User: A phenylalanine stands out among the smaller side chains on the helical face of my target, a Dabb family protein from Alphaproteobacteria. I have a nanobody design aimed at that face.

Target: MSFRHITLVRFKPELTEAERLAYATAVIALHRDKGREVAAAPNVGSGPNHYDFAATVDFPDEAAFRAYIASPEHKAYVENFGKPMVDQLAVIQQII

Starting nanobody: QVQLQESGGGLVQAGGSLRLSCAASGSITSKDMMGWYRQAPGKQRELVAVIVGDVINYADSVKGRFTISRDNAKNTVYLQMDSLRPEDTAVYYCNAFNPYANNPSYWGQGTQVTVSS

Modelled complex:
Amino acid sequence: MSFRHITLVRFKPELTEAERLAYATAVIALHRDKGREVAAAPNVGSGPNHYDFAATVDFPDEAAFRAYIASPEHKAYVENFGKPMVDQLAVIQQII
Amino acid sequence: QVQLQESGGGLVQAGGSLRLSCAASGSITSKDMMGWYRQAPGKQRELVAVIVGDVINYADSVKGRFTISRDNAKNTVYLQMDSLRPEDTAVYYCNAFNPYANNPSYWGQGTQVTVSS
């Protein structure tokens, strides 16, 4: 069984292409460094209800996910990228 | 403290190639996001290419023409620039930033790239 964490991101409207790219690159590398399966990419769809970016990360269990959320690396990522860049965030966790 | 030194800029004809180097001193690891940025006169600084760990991304304007690479043994990041256009004319800056720690961002002094038509 895996604990899947899915994040949908709407970026602040003033965010540049460069900042969006840095966001995507950093989140992918963070999880790959820890050996997690990560799939993340910008939205290619259109419409008023679309988000800008999505990330899907699989953890071995809920305890591993909670350890990540509490980790210094996650907290720093939130301060450096999340808070300054994200306008709206939607999340879901699944057991699969 | 980290110091970054760019080299390899110069004058080149359109369609030509250049290879930029960014040598880092101090505490740079694979967890640092290394990037190439450029700034043309009268324009804002824009990201060209970024690498952290084995993850690489490019701005759309340079995809397929530019290649970022990293030599951890030499603590150096490279930007191979092929099929250069006059629009690539800018000062190119190297940047280092650890997105997973509360550390400052570091910038080099820049190297000029001029592409003549």

How do the two meet?

Advisor: The structures and binding effects discussed here all come from prediction, with nothing measured. Numbering is sequential along each chain, not by an antibody scheme.

That phenylalanine is target Phe81, which lies with Asn80 against the nanobody's CDR3 loop. CDR1, CDR2 and part of the framework cover the target helix running from Glu17 to Asp33. Each variant is compared with the parent, the best design so far.

User: What does I28V do in CDR1?

Advisor: Predicted binding is essentially unchanged. Neither isoleucine nor the shorter valine keeps a lasting contact with the target here, and the parent stays.

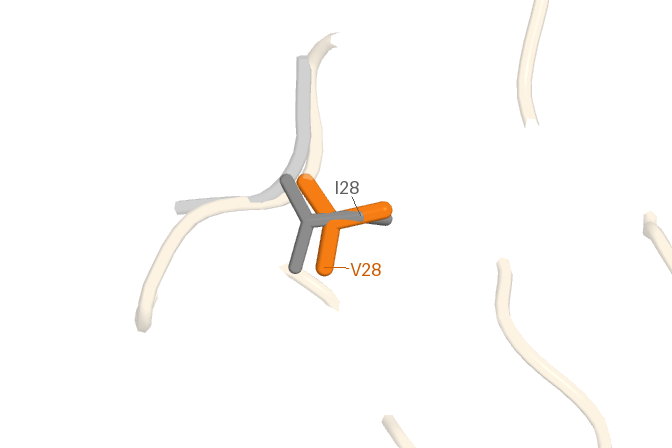
Binder replacement I28V, with the old side chain gray and the new one orange; target residues, blue in close-ups, are too distant to appear here. These views use one predicted model apiece and draw its polar contacts as dashes; only those that persist from model to model count as bonds in the text.

User: And D54K in CDR2?

Advisor: Predicted affinity falls. Binder Asp54 only grazes target Arg32, and the lysine variant cannot be placed reliably on the target. A positive charge near arginine may be unfavorable, though that is an inference.

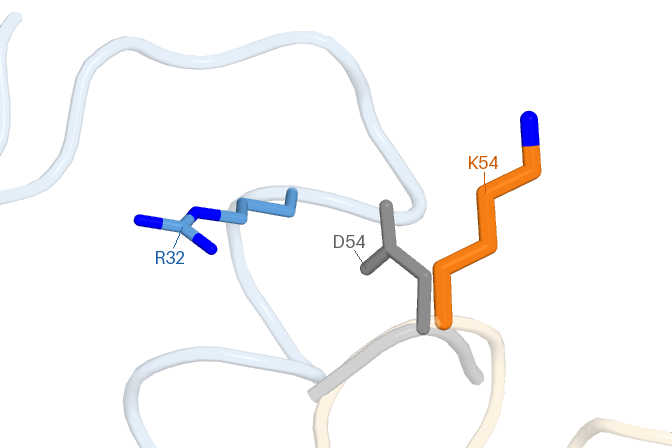
Binder replacement D54K beside target Arg32.

User: What about D54I at the same position?

Advisor: It is predicted to be severely damaging, with no dependable binding arrangement. Isoleucine is uncharged, so repulsion from target Arg32 cannot account for both results. Aspartate may support the loop's shape or suit its exposure to water, but its faint contact does not explain so large a loss. Asp54 stays.

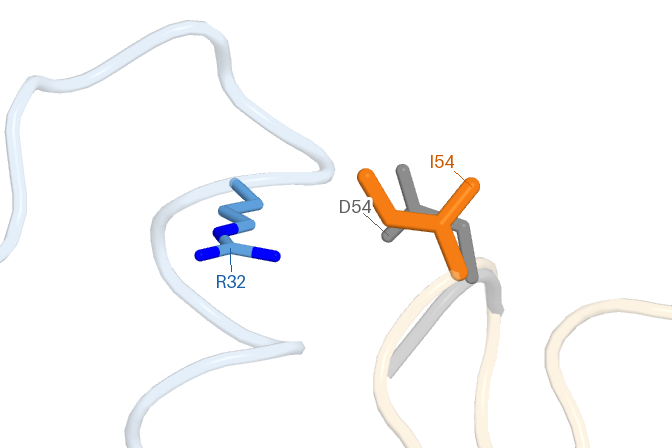
D54I laid onto the parent's pose, with target Arg32.

User: How does N57Y, also in CDR2, fare?

Advisor: Predicted binding is greatly reduced. Binder Asn57 rests against target Leu21 and hydrogen-bonds to Thr25, whereas the tyrosine variant has no trustworthy placement. The ring is probably too large where a short polar side chain reaches the helix.

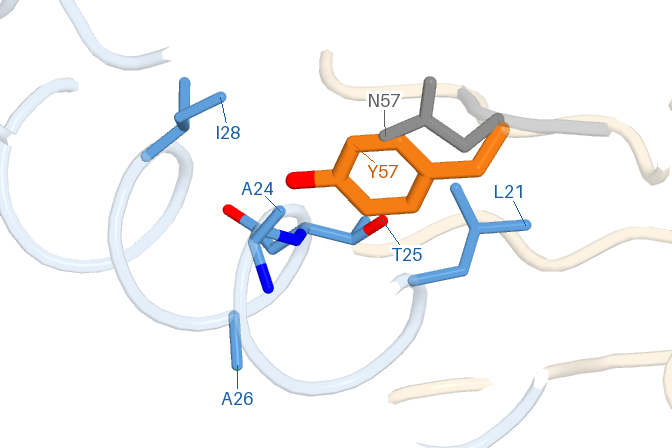
N57Y overlaid on the parent's pose, near target Leu21, Thr25 and Ile28.

User: What happens with M33Y in CDR1?

Advisor: Predicted affinity falls steeply. Binder Met33 lies across target Ala22, Thr25 and Ala26, and with tyrosine the complex becomes uncertain. Flexible methionine can plausibly mold to these small residues in a way a rigid ring cannot.

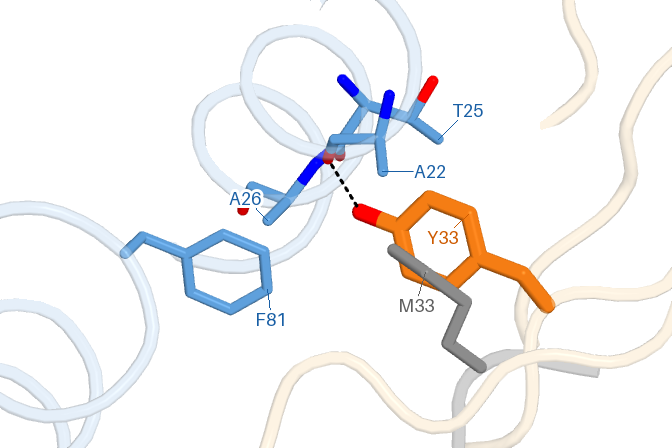
M33Y with target Ala22, Thr25, Ala26 and Phe81.

User: What about N57T/F97Y/Y100R, spanning CDR2 and CDR3?

Advisor: The combination is predicted to be highly deleterious. In the parent, Asn57 hydrogen-bonds to target Thr25, and Phe97 sits against target Asn80 and Phe81. Binder Tyr100 touches target Ala26, Leu30 and Glu73 and hydrogen-bonds to the backbone of the first two. The variant has no reliable placement, and with three contact residues altered together, none can be singled out.

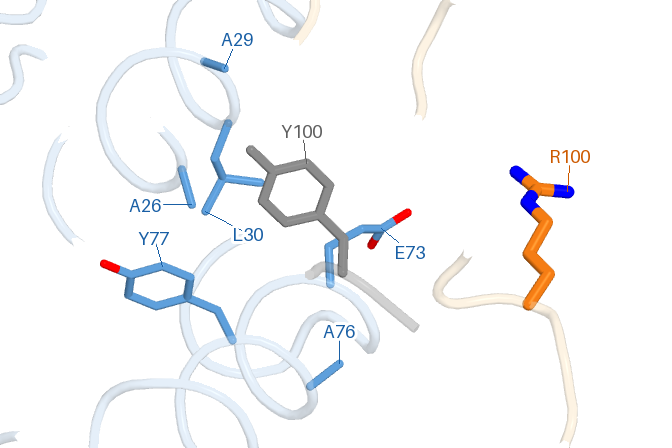
Y100R from the combined variant, laid onto the parent's pose near target Ala26, Leu30 and Glu73.

User: What does S30R do in CDR1?

Advisor: Predicted binding is improved. Binder Ser30 has no persistent target contact, while arginine forms a salt bridge with target Asp33. Its length and positive charge seem to bring an acidic side chain within reach. This variant becomes the parent.

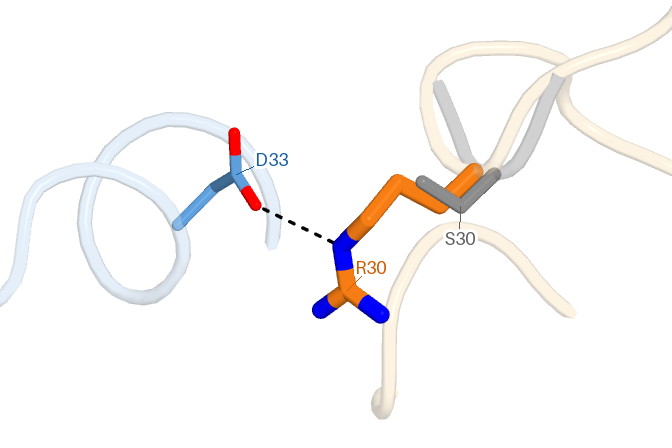
S30R beside target Asp33.

User: And Y100F in CDR3?

Advisor: It is predicted to be damaging. Binder Tyr100 hydrogen-bonds to the backbone of target Ala26 and Leu30 and nestles against those residues, Glu73 and Tyr77. Phenylalanine touches only target Ala29 and Leu30, and binder Pro99 loses contact with target Ala26. The hydroxyl appears to hold the ring in position, so tyrosine is kept.

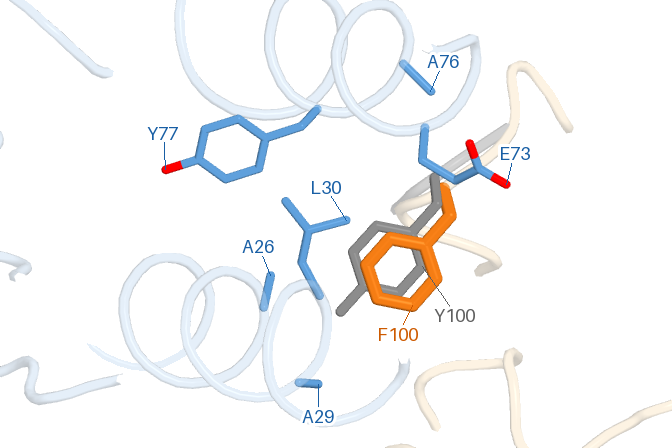
Y100F among target Ala26, Ala29, Leu30, Glu73 and Tyr77.

User: How about D32N/G53Y/N103S, one replacement in each CDR?

Advisor: Predicted affinity rises, and all three are carried forward. Binder positions 32 and 103 make no stable target contact before or after. Gly53 makes none either, but Tyr53 lies against target Ala29 and Asp33. That added surface is a possible cause, though this variant cannot separate the three effects.

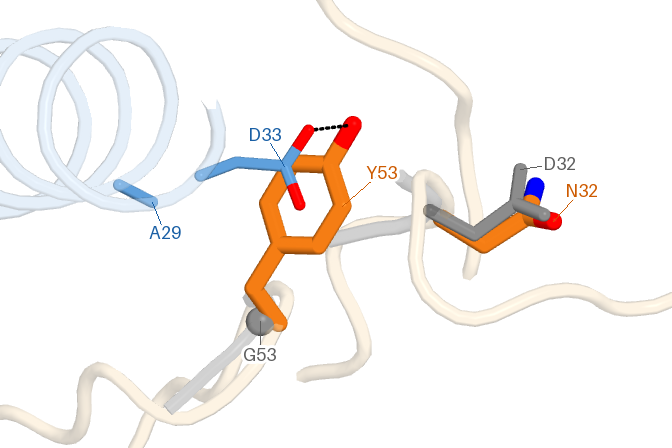
G53Y and D32N, with target Ala29 and Asp33.

User: What does Y100F do on this parent?

Advisor: Predicted binding is reduced again. The hydrogen bond to the backbone of target Ala26 goes, and the ring trades target Ala26 and Glu73 for Ala29 while keeping Leu30. Binder Met33 also loses target Ala22, and binder Pro99 loses target Ala26, suggesting that the disturbance spreads.

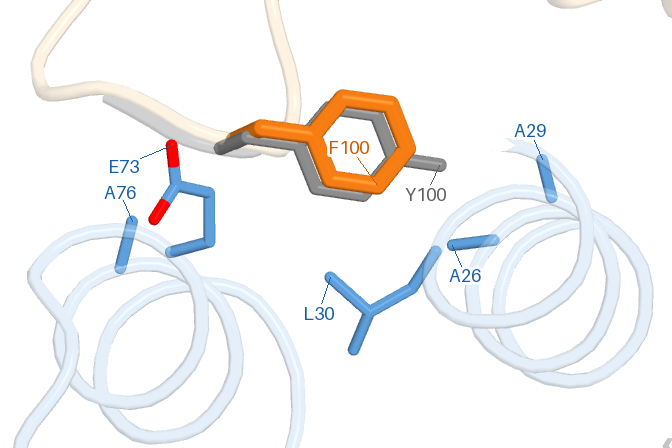
Y100F with target Ala26, Ala29, Leu30 and Glu73.

User: And V52A in CDR2?

Advisor: This replacement is predicted to be deleterious. Binder Val52 fits against target Thr25 and Ala29, which alanine hardly reaches. Trimming the branched side chain probably leaves a gap over the helix.

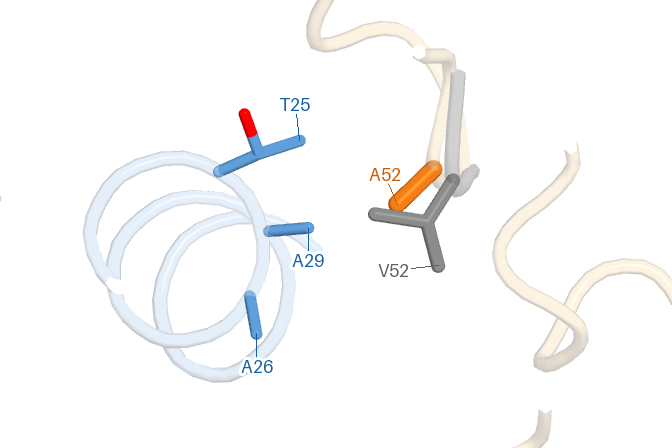
V52A opposite target Thr25, Ala26 and Ala29.

User: What about V55P in the same loop?

Advisor: Predicted affinity falls sharply. Binder Val55 covers target Thr25, Ile28 and Ala29, and the proline variant cannot be positioned with confidence. Proline restricts the backbone and removes its amide hydrogen, so it may distort the loop as well as alter the packing.

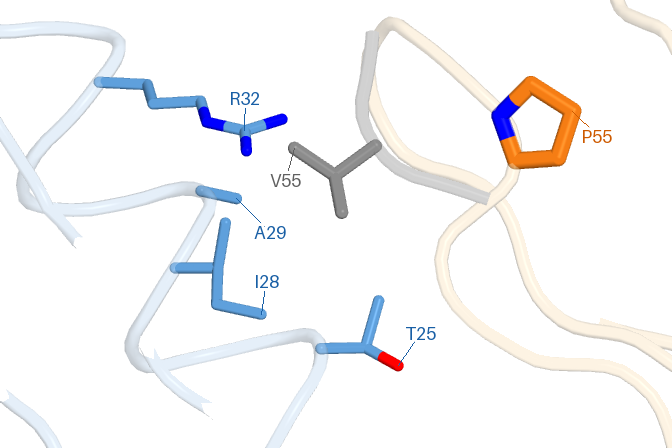
V55P superimposed on the parent's pose, with target Thr25, Ile28, Ala29 and Arg32.

User: How does N57Y behave on the current parent?

Advisor: Once more it is predicted to be severely damaging. Asparagine still touches target Leu21 and hydrogen-bonds to Thr25, and tyrosine again yields no credible complex. The replacements adopted elsewhere apparently make no room for the ring.

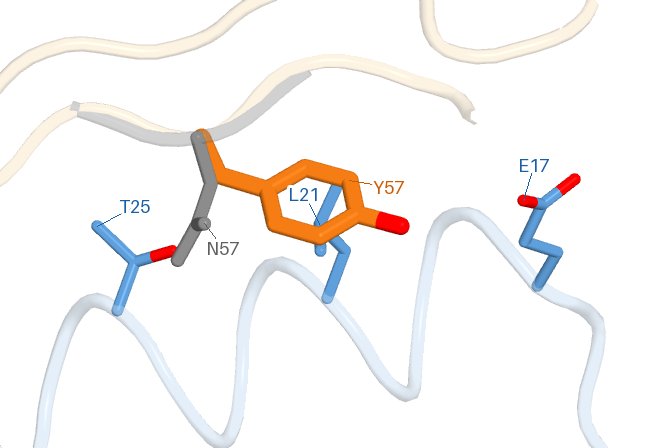
N57Y laid onto the parent's pose, with target Glu17, Leu21 and Thr25.

User: What does A59P do at the end of CDR2?

Advisor: It is predicted to be advantageous, and it joins the parent. Binder Ala59 only brushes target Leu21, while proline settles against it. The ring offers leucine more nonpolar surface and may also steady the backbone. Compared with V55P, this shows how much proline's effect depends on location.

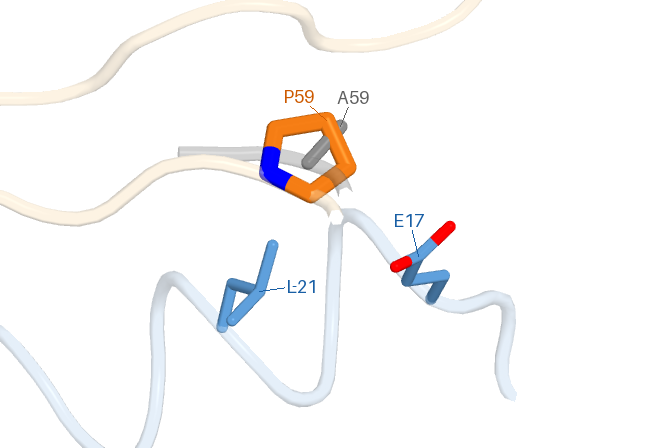
A59P near target Glu17 and Leu21.

User: And Y53R/P99S/A101L, across CDR2 and CDR3?

Advisor: Predicted binding is drastically reduced. In the parent, Tyr53 lies on target Ala29 and Asp33 and hydrogen-bonds to the latter. Binder Pro99 touches target Ala26 and Phe81, and both it and binder Ala101 make backbone hydrogen bonds with target Asn80. The variant's placement is unresolved. A change in CDR3 shape could disrupt those bonds, but no single replacement can be blamed.

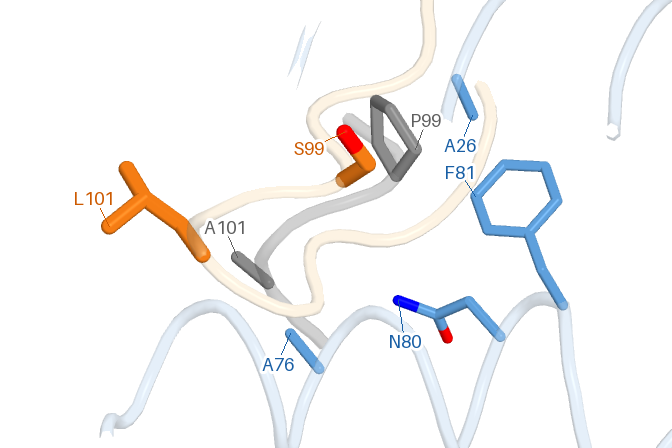
P99S and A101L, with target Ala26, Ala76, Asn80 and Phe81.

User: What about Y100F now that the binder carries Pro59?

Advisor: Predicted affinity falls here too. Phenylalanine again lacks the bond to the backbone of target Ala26 and touches just Ala29 and Leu30. Binder Val55 gains contact with target Arg32, but binder Arg30 loses its salt bridge and Pro99 comes away from target Ala26. The same result on three parents strengthens the case for the hydroxyl.

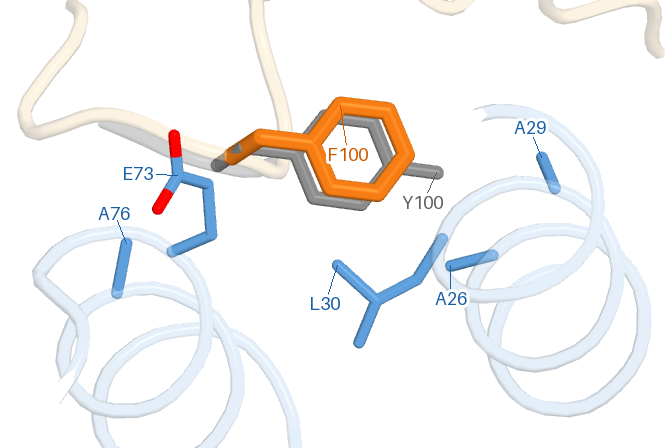
Y100F beside target Ala26, Ala29, Leu30 and Glu73.

User: What happens with Y53G, which restores the starting residue?

Advisor: It is predicted to be neutral, and the parent keeps Tyr53. Glycine gives up the contacts with target Ala29 and Asp33, and binder Met33 loses target Thr25. Meanwhile binder Lys31 gains a salt bridge to target Glu73, and binder Asp60 a backbone hydrogen bond with target Glu17. These may compensate, or the tyrosine may contribute little. Either way, the gain from D32N/G53Y/N103S cannot simply be assigned to it.

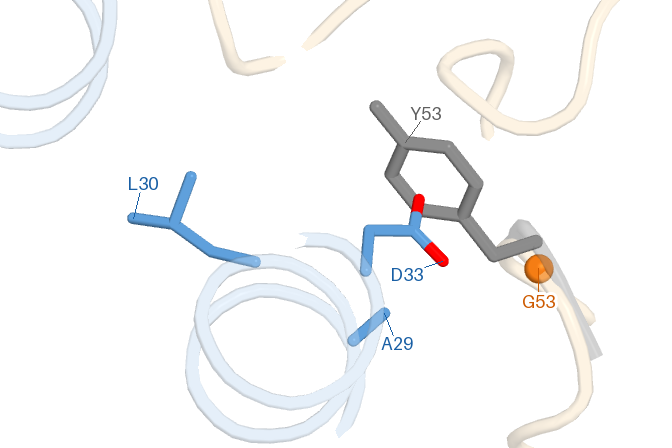
Y53G with target Ala29, Leu30 and Asp33.

User: And N98K in CDR3?

Advisor: The replacement is predicted to be tolerated, with no clear gain, so it is not adopted. Both side chains merely skim target Asn80. Binder Pro99 loses contact with target Ala26 here as well, which suggests that this loss alone does not explain the Y100F results.

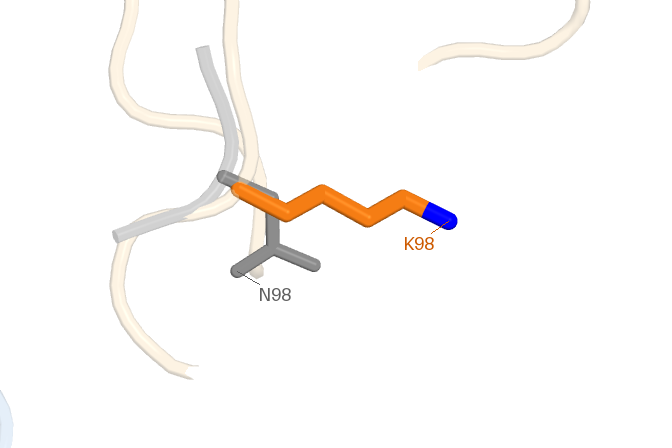
N98K, with no target residue near enough to be drawn.

User: How does Y100V fare?

Advisor: Predicted binding is greatly reduced. Valine still touches target Leu30 and Glu73 but loses both the packing and the backbone hydrogen bond at Ala26. Binder Arg30 also loses its salt bridge, and binder Met33 its contact with target Ala26. The drop is larger than with phenylalanine, so the ring probably matters as well as the hydroxyl.

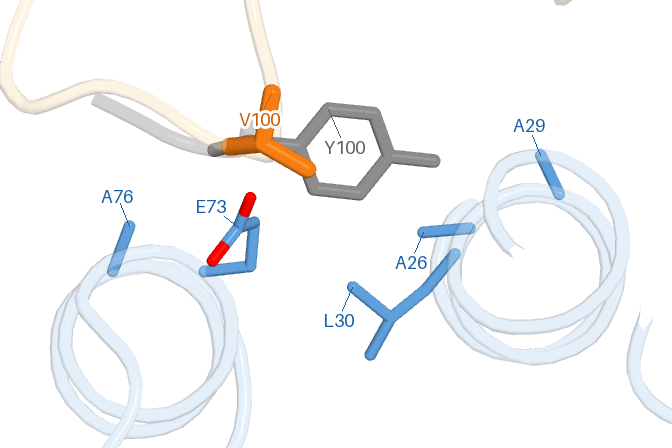
Y100V among target Ala26, Ala29, Leu30 and Glu73.

User: Which design comes out best overall?

Advisor: The one carrying S30R/D32N/G53Y/A59P/N103S. Its predicted binding is greatly improved over the start, although the modelled interface is only moderately confident.

Final nanobody: QVQLQESGGGLVQAGGSLRLSCAASGSITRKNMMGWYRQAPGKQRELVAVIVYDVINYPDSVKGRFTISRDNAKNTVYLQMDSLRPEDTAVYYCNAFNPYANSPSYWGQGTQVTVSS

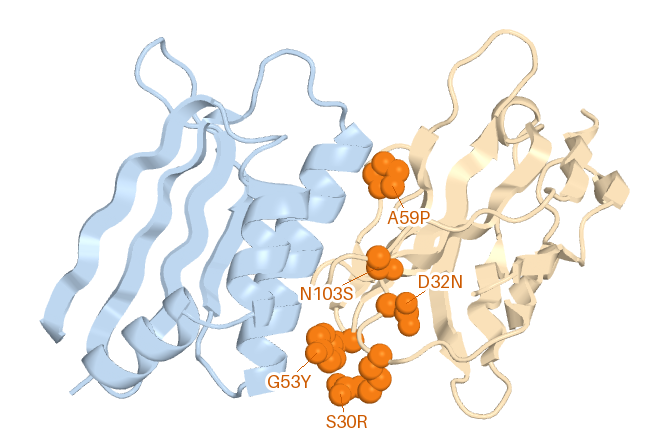
The whole final complex, with the target pale blue, the binder pale orange and the side chains that differ from the start as orange spheres.

User: So what does this target want from a binder?

Advisor: The predictions favor a close, largely nonpolar fit along the target helix from Leu21 to Ala29, supplied by flexible Met33, branched Val52 and Val55, and Pro59 in the binder. They also favor well-placed polar groups: compact Asn57 for target Thr25, long, positive Arg30 for target Asp33, and Tyr100, with both ring and hydroxyl, at target Ala26 and Leu30. Binder Phe97, Pro99 and Ala101 cover target Asn80 and Phe81 with packing and backbone hydrogen bonds, though none is tested alone.

The predictions disfavor tyrosine's bulk at binder positions 33 and 57, alanine at 52, proline at 55, and giving up Tyr100. They also favor keeping Asp54 over lysine or isoleucine despite its slight contact, while binder positions 28, 53 and 98 show some latitude.